Engineer: We have a nanobody designed against a DUF1659 domain-containing protein from Lactobacillaceae.

Target: MAILKTDLQIKTVGDNIDGEATHKFVNVKEGTTPEQLDTFGKTIAKLANEGYSAAVTVIYDRHDYAG

Starting nanobody: QVQLQESGGGLVQPGGSLRLSCAASGFTSDYYLSSWVRQAPGEGREWVSSIAEFIGGSWYADSVKGRFTIARDNVKNTLYLLMDSLKSDDTAVYYCAKADLRSSRSLPIYWGQGTQVTVSS

Folding the sequences together gives this model.
Amino acid sequence: MAILKTDLQIKTVGDNIDGEATHKFVNVKEGTTPEQLDTFGKTIAKLANEGYSAAVTVIYDRHDYAG
Amino acid sequence: QVQLQESGGGLVQPGGSLRLSCAASGFTSDYYLSSWVRQAPGEGREWVSSIAEFIGGSWYADSVKGRFTIARDNVKNTLYLLMDSLKSDDTAVYYCAKADLRSSRSLPIYWGQGTQVTVSS
């Protein structure tokens, strides 16, 4: 099994946002810790002047049963 | 001590291109998120793009994907935003920002003074 890529979705809220807004970040390095991802998400929310809601990882992997 | 200085803004026609620069000084680590943020008159801030090599690269808001490119020159300590295919909706003051991503405590974000980009038809 090999991780091909990890993407990050930062969910934010705000006065003019219906529900949550999503900021997408592709190709986050493998081994990034939950603390680093949380700090990154809070920073993105501050930069956008929005409220931080969540950091969600989306992992794409390859599972090679032959090897 | 820490300073960010933007330049390269101006007036351009729709479809045109600009390169914004952000000269940075006084920063002492590699763990900063370097970003461009823009604000049109009477509107809130809009995140545009960020780069952080230690996390894995560069990222863009959907509104600018395919048109804007963020880049960093580590020798000159300069952050760039290459803007192509400009539209009137891109008219805004563009700010350079840096944030230290190592701390779980209060996160100071350092801001430049901004550079005006005007796309007029």

How does it sit?

Analyst: Its hydrophobic side chains, from both loops and framework, cover a target helix. Binder L33 and L101 rest against target F40 and T43, while binder V37, W47, I109 and W111 surround target L47. Binder R45, I55 and W59 hydrogen-bond to the target backbone. Numbering runs sequentially along each chain, without an antibody scheme. All structures and outcomes here come from computational predictions of the interface, not from measurements.

Engineer: What happens with W59Q in CDR2, plus A97W and L107S in CDR3?

Analyst: Predicted binding is weaker, so the starting design remains the parent. Binder W59 lies against target F25, V26 and F40 and hydrogen-bonds to the V26 backbone. The mutant cannot be placed reliably. Losing that aromatic cover may hurt, but the substitutions cannot be separated.

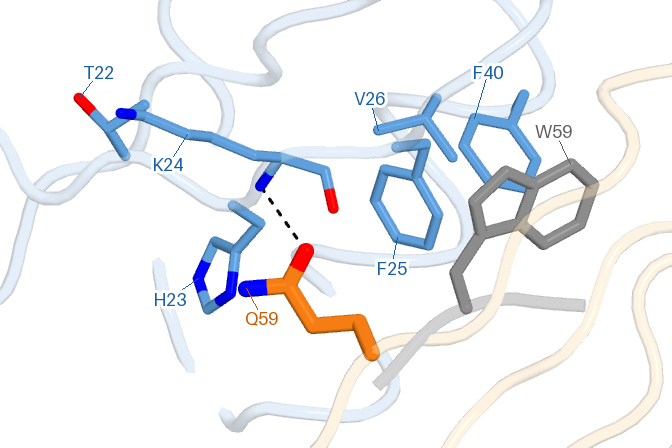
W59Q near target F25, V26 and F40, with the old side chain gray, the new one orange and target residues blue. Only one of the repeated predictions is pictured each time, with dashes for its possible hydrogen bonds; only those that persist from model to model count as bonds in the text.

Engineer: And L33Y in CDR1, with G56Y and W59G in CDR2?

Analyst: That mutant is computed to be unfavorable, and its position on the target is uncertain. It enlarges the side chain facing target F40 and T43, adds a ring near target N27 and K29, and strips away the tryptophan. Crowding or lost packing could each contribute.

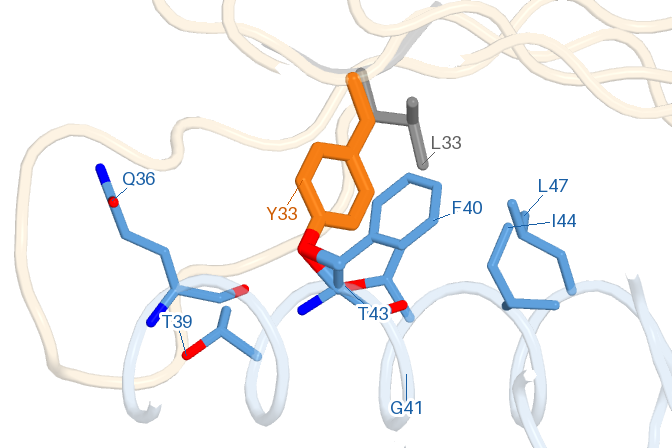
L33Y near target F40, T43 and I44.

Engineer: What about I55L alone, in CDR2?

Analyst: Predicted binding is stronger, and this becomes the parent. Both residues touch target F40 and share a main-chain hydrogen bond with target K29, while binder W47 loses contact with target I44. Those contacts don't explain the gain. Leucine branches farther from the backbone, which may fit more comfortably.

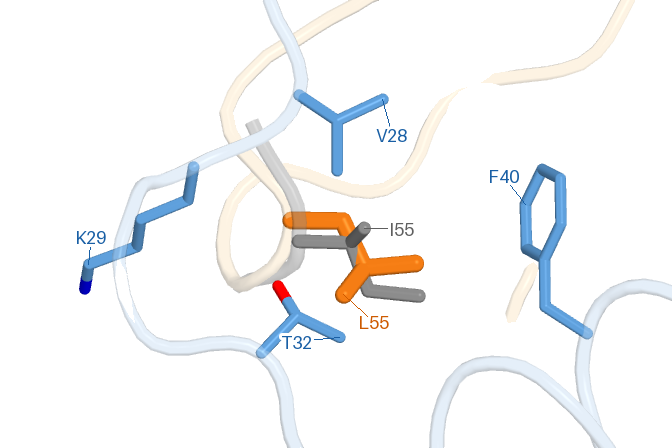
I55L among target V28, K29, T32 and F40.

Engineer: What does R105A do in CDR3?

Analyst: It leaves predicted binding about the same and is not kept. The arginine has no consistent partner on the target, and alanine only grazes target T39, so little changes at the interface.

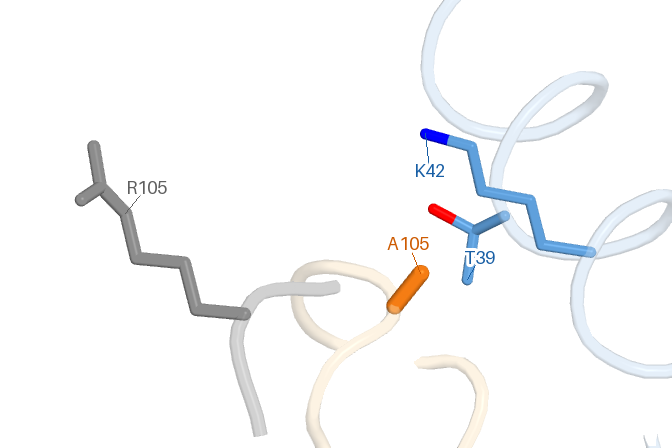
R105A near target T39 and K42, with the old binder laid onto the new pose.

Engineer: And L101T, in the same loop?

Analyst: The mutant is predicted to bind more weakly. Leucine spans target T39, F40 and T43, whereas the shorter, more polar threonine scarcely reaches T39. Binder W47 also loses contact with target L47. Reduced hydrophobic cover probably costs this parent.

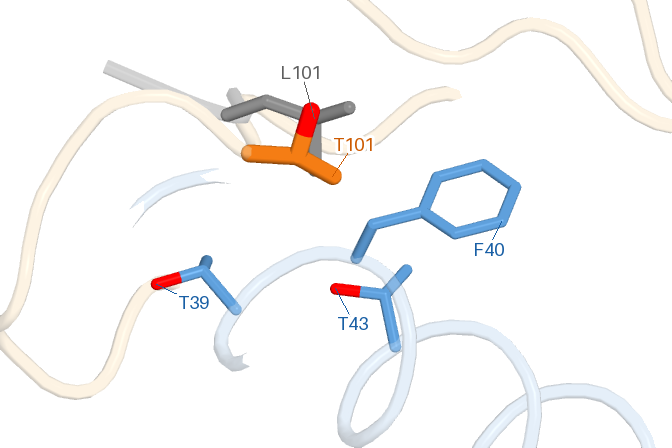
L101T beside target T39, F40 and T43.

Engineer: How about S35Y in CDR1, G56H in CDR2 and I109T in CDR3?

Analyst: Predicted binding is far weaker, and none of them is kept. In the parent, binder S35 rests against target L47, binder I109 covers target K46 and L47, and binder G56 just meets target N27 and K29. The mutant has no trustworthy docked position. Rings at two small positions may crowd the interface, though no single substitution can be blamed.

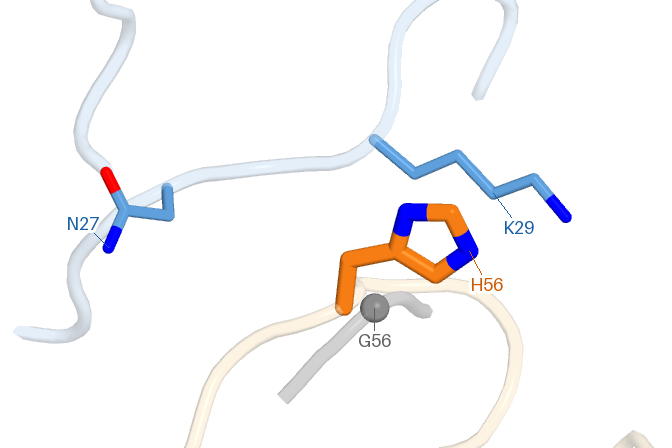
G56H near target N27 and K29.

Engineer: Suppose L101T comes with Y32E and L33V in CDR1?

Analyst: Together they are computed to be favorable, and all three carry forward. Binder V33 keeps the contacts with target F40 and T43, T101 rests against target T39, and position 32 has no steady contact before or after. Binder F54 gains target Q36, and binder L55 gains target V28. The smaller side chains may let CDR2 settle closer. Since L101T alone is unfavorable, its partners either offset its cost or change its fit.

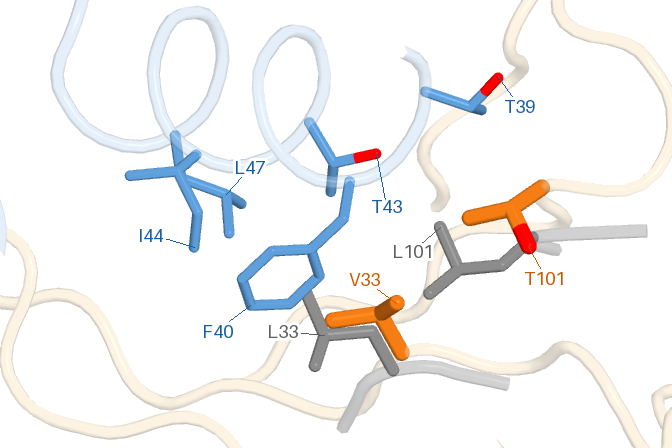
L33V and L101T near target T39, F40 and T43.

Engineer: What about G56A in CDR2?

Analyst: Predicted binding is much weaker. Glycine and alanine both merely brush target N27 and K29, but distant contacts disappear. Binder R45 loses target N49 and its hydrogen bond to the target L47 backbone, and binder S104 loses target T39. Glycine may allow a loop shape or close approach that seats the whole nanobody.

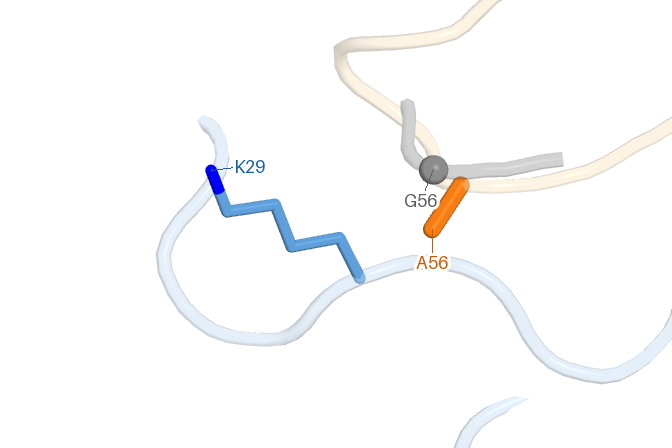
G56A near target K29.

Engineer: And S104T, S106G and I109F, all in CDR3?

Analyst: They are computed to be unfavorable, so the parent stands. Binder F109 adds target T43 to isoleucine's contacts with K46 and L47, but positions 104 and 106 disengage. Binder L107 loses its packing and backbone hydrogen bond with target K46, and target V28 trades binder L55 for W59. The loosened CDR3 may outweigh the ring's extra reach.

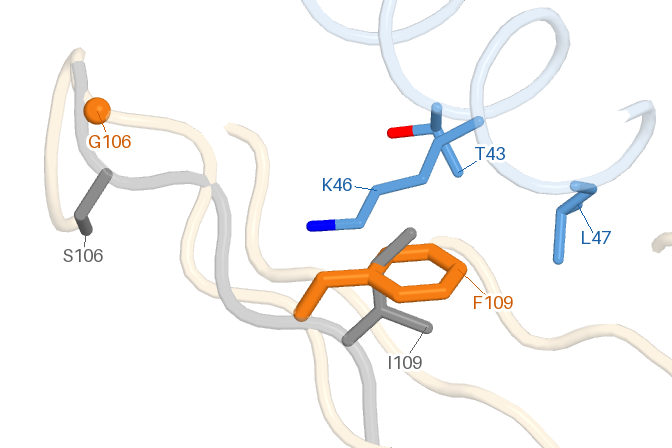
I109F and S106G near target T43, K46 and L47.

Engineer: How does R105A fare on this parent?

Analyst: Here predicted binding is stronger, and A105 is kept. Neither arginine nor alanine holds a steady target contact, so the contacts offer no explanation. The same substitution is neutral on the earlier parent, which suggests that its effect depends on the surrounding sequence.

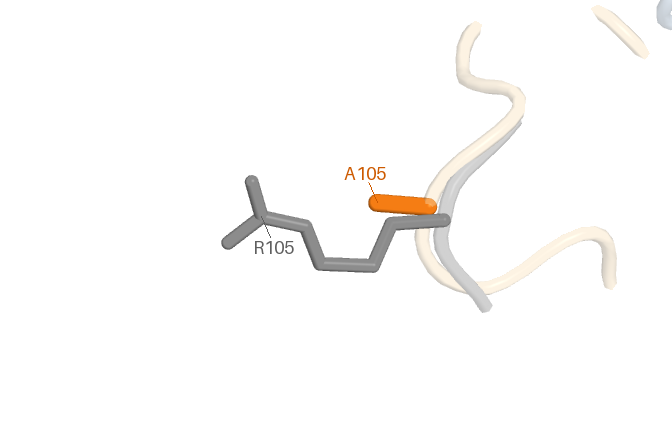
R105A, with no target residue close enough to be drawn.

Engineer: What about Y31R, L55M and I109T, one in each CDR?

Analyst: This mutant is predicted to bind more strongly and becomes the parent. Binder Y31 only skims target Q36, whereas R31 forms a salt bridge with target E35. Binder T109 gives up target L47 but hydrogen-bonds to target K46, against which binder L107 no longer packs. Binder M55 retains target K29, T32 and F40 while losing V28. The new polar pairings plausibly help, though none is isolated.

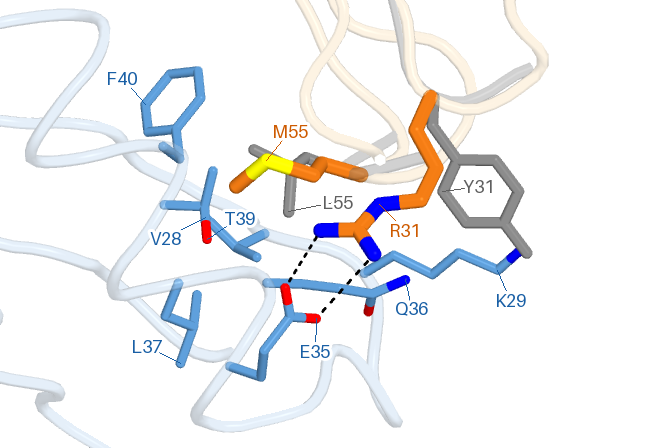
L55M and Y31R near target K29, E35, Q36 and F40.

Engineer: And F54E in CDR2?

Analyst: It is computed to be strongly unfavorable. The parent's phenylalanine lies against target Q36, and with glutamate no dependable binding arrangement emerges. A flat ring can cover a glutamine side chain, whereas a carboxylate is costly to shield from water, which may explain the loss.

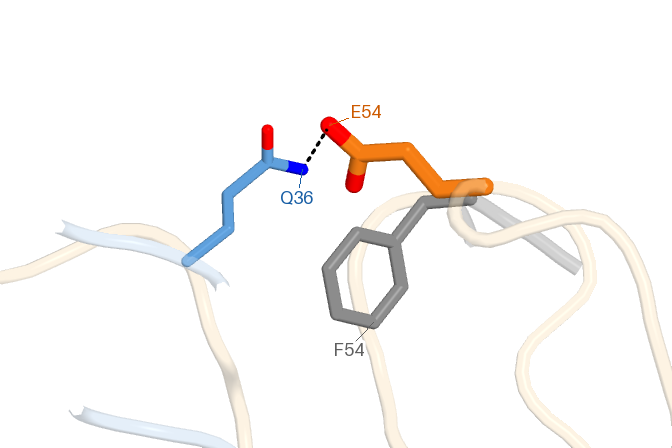
F54E beside target Q36.

Engineer: What does S106Y do in CDR3?

Analyst: Predicted binding is essentially unchanged, and serine stays. Either residue makes only glancing contact with target K46, so the ring apparently finds no useful surface to cover.

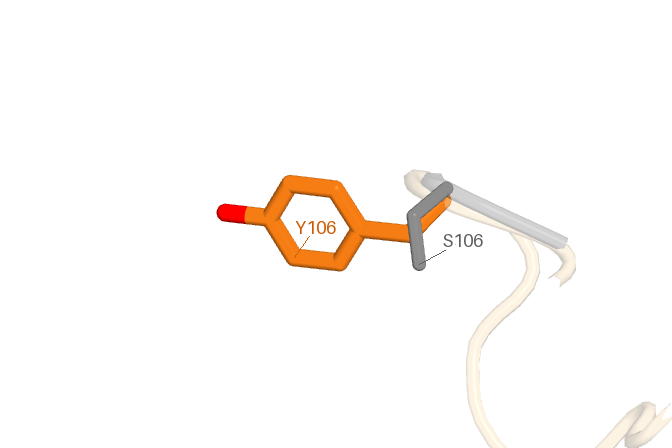
S106Y, with no target residue near enough to be drawn.

Engineer: How about S104G, L107V and T109L in that loop?

Analyst: The combination weakens predicted binding. Binder L109 reaches target L47 but cannot make threonine's hydrogen bond to target K46. Binder V107 keeps its backbone bond to K46, yet exchanges target K42 and T43 for T39, which binder G104 now hardly meets. Elsewhere, binder R31 and S106 gain hydrogen bonds to target T39 and K46, binder S35 gains target L47, and binder W47 loses target I44. The additions apparently fail to repay the losses.

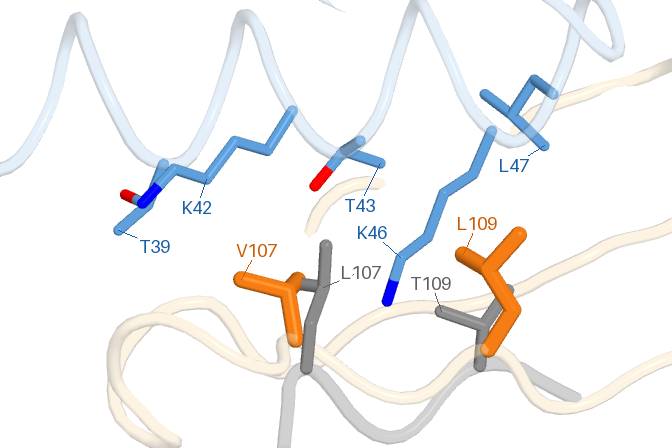
L107V and T109L along target T39, K42, T43, K46 and L47.

Engineer: And S50V and M55E in CDR2, with S104K in CDR3?

Analyst: Predicted binding is far weaker. In the parent, binder S50 lightly meets target I44 and L47, M55 lies against target T32 and F40, and S104 against target T39. The mutant has no reliable placement. Putting charges at packed positions could be responsible, especially beside F40.

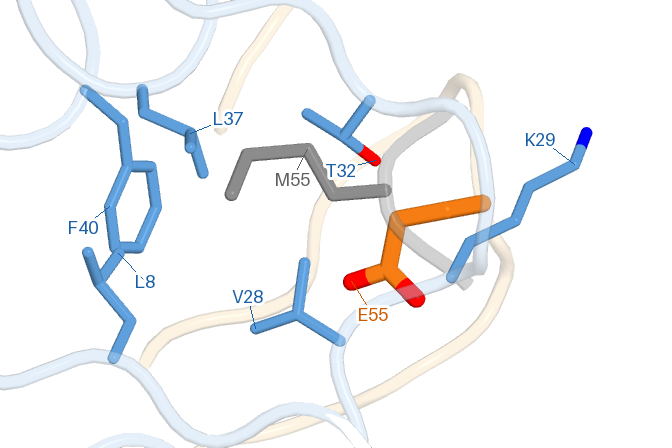
M55E near target K29, T32 and F40, with the mutant laid onto the earlier design's pose.

Engineer: What about M55I, restoring the starting residue?

Analyst: That reversal is computed to be highly unfavorable. Isoleucine keeps the contacts with target K29, T32 and F40, and binder A52 even gains F40, so lost contacts aren't the explanation. Isoleucine also trails leucine earlier, suggesting that branching next to the backbone suits this site poorly.

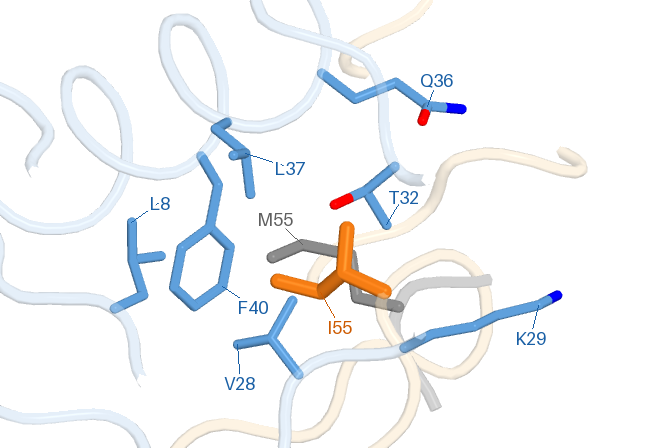
M55I among target V28, K29, T32 and F40.

Engineer: And V33L in CDR1, with F54E and M55F in CDR2?

Analyst: Much weaker binding is predicted. The substitutions alter the residues covering target T32, Q36, F40 and T43, and the mutant's placement is too uncertain to describe new contacts. F54E is very damaging alone and may suffice, so this says little about the other two.

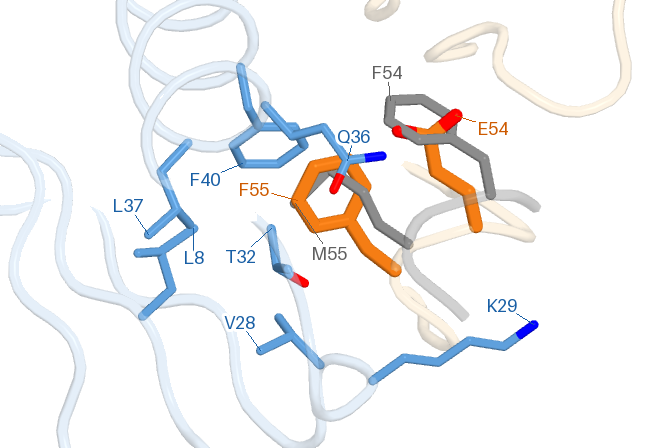
M55F and F54E near target T32, Q36 and F40.

Engineer: Which design comes out best overall?

Analyst: The one carrying Y31R, Y32E, L33V, I55M, L101T, R105A and I109T. Its predicted binding is far stronger than the starting design's, and its interface is modelled with confidence.

Final nanobody: QVQLQESGGGLVQPGGSLRLSCAASGFTSDREVSSWVRQAPGEGREWVSSIAEFMGGSWYADSVKGRFTIARDNVKNTLYLLMDSLKSDDTAVYYCAKADTRSSASLPTYWGQGTQVTVSS

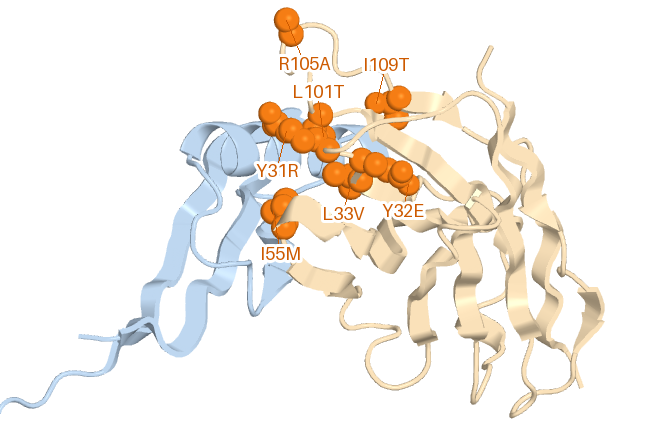
The final complex, with the target pale blue, the binder pale orange and side chains that differ from the start as orange spheres.

Engineer: What does this target want from a binder?

Analyst: The predictions favor a hydrophobic center with polar partners at its edges. Binder V33, M55 and W59 cover target F40, binder W47 meets target F25 and I44, and binder V37 and W111 cover target L47. Binder R45, M55 and W59 hydrogen-bond to the target backbone. Along the helix, the favored design pairs binder R31 with target E35, puts small T101 and S104 against target T39, and engages target K46 through L107 and T109, though that evidence comes mostly from combined substitutions.

The clearest predicted preferences lie in CDR2: phenylalanine over a negative charge at 54, methionine or leucine over isoleucine at 55, and glycine at 56, where even alanine is costly. The predictions also lean against removing binder W59 or adding charge at packed positions.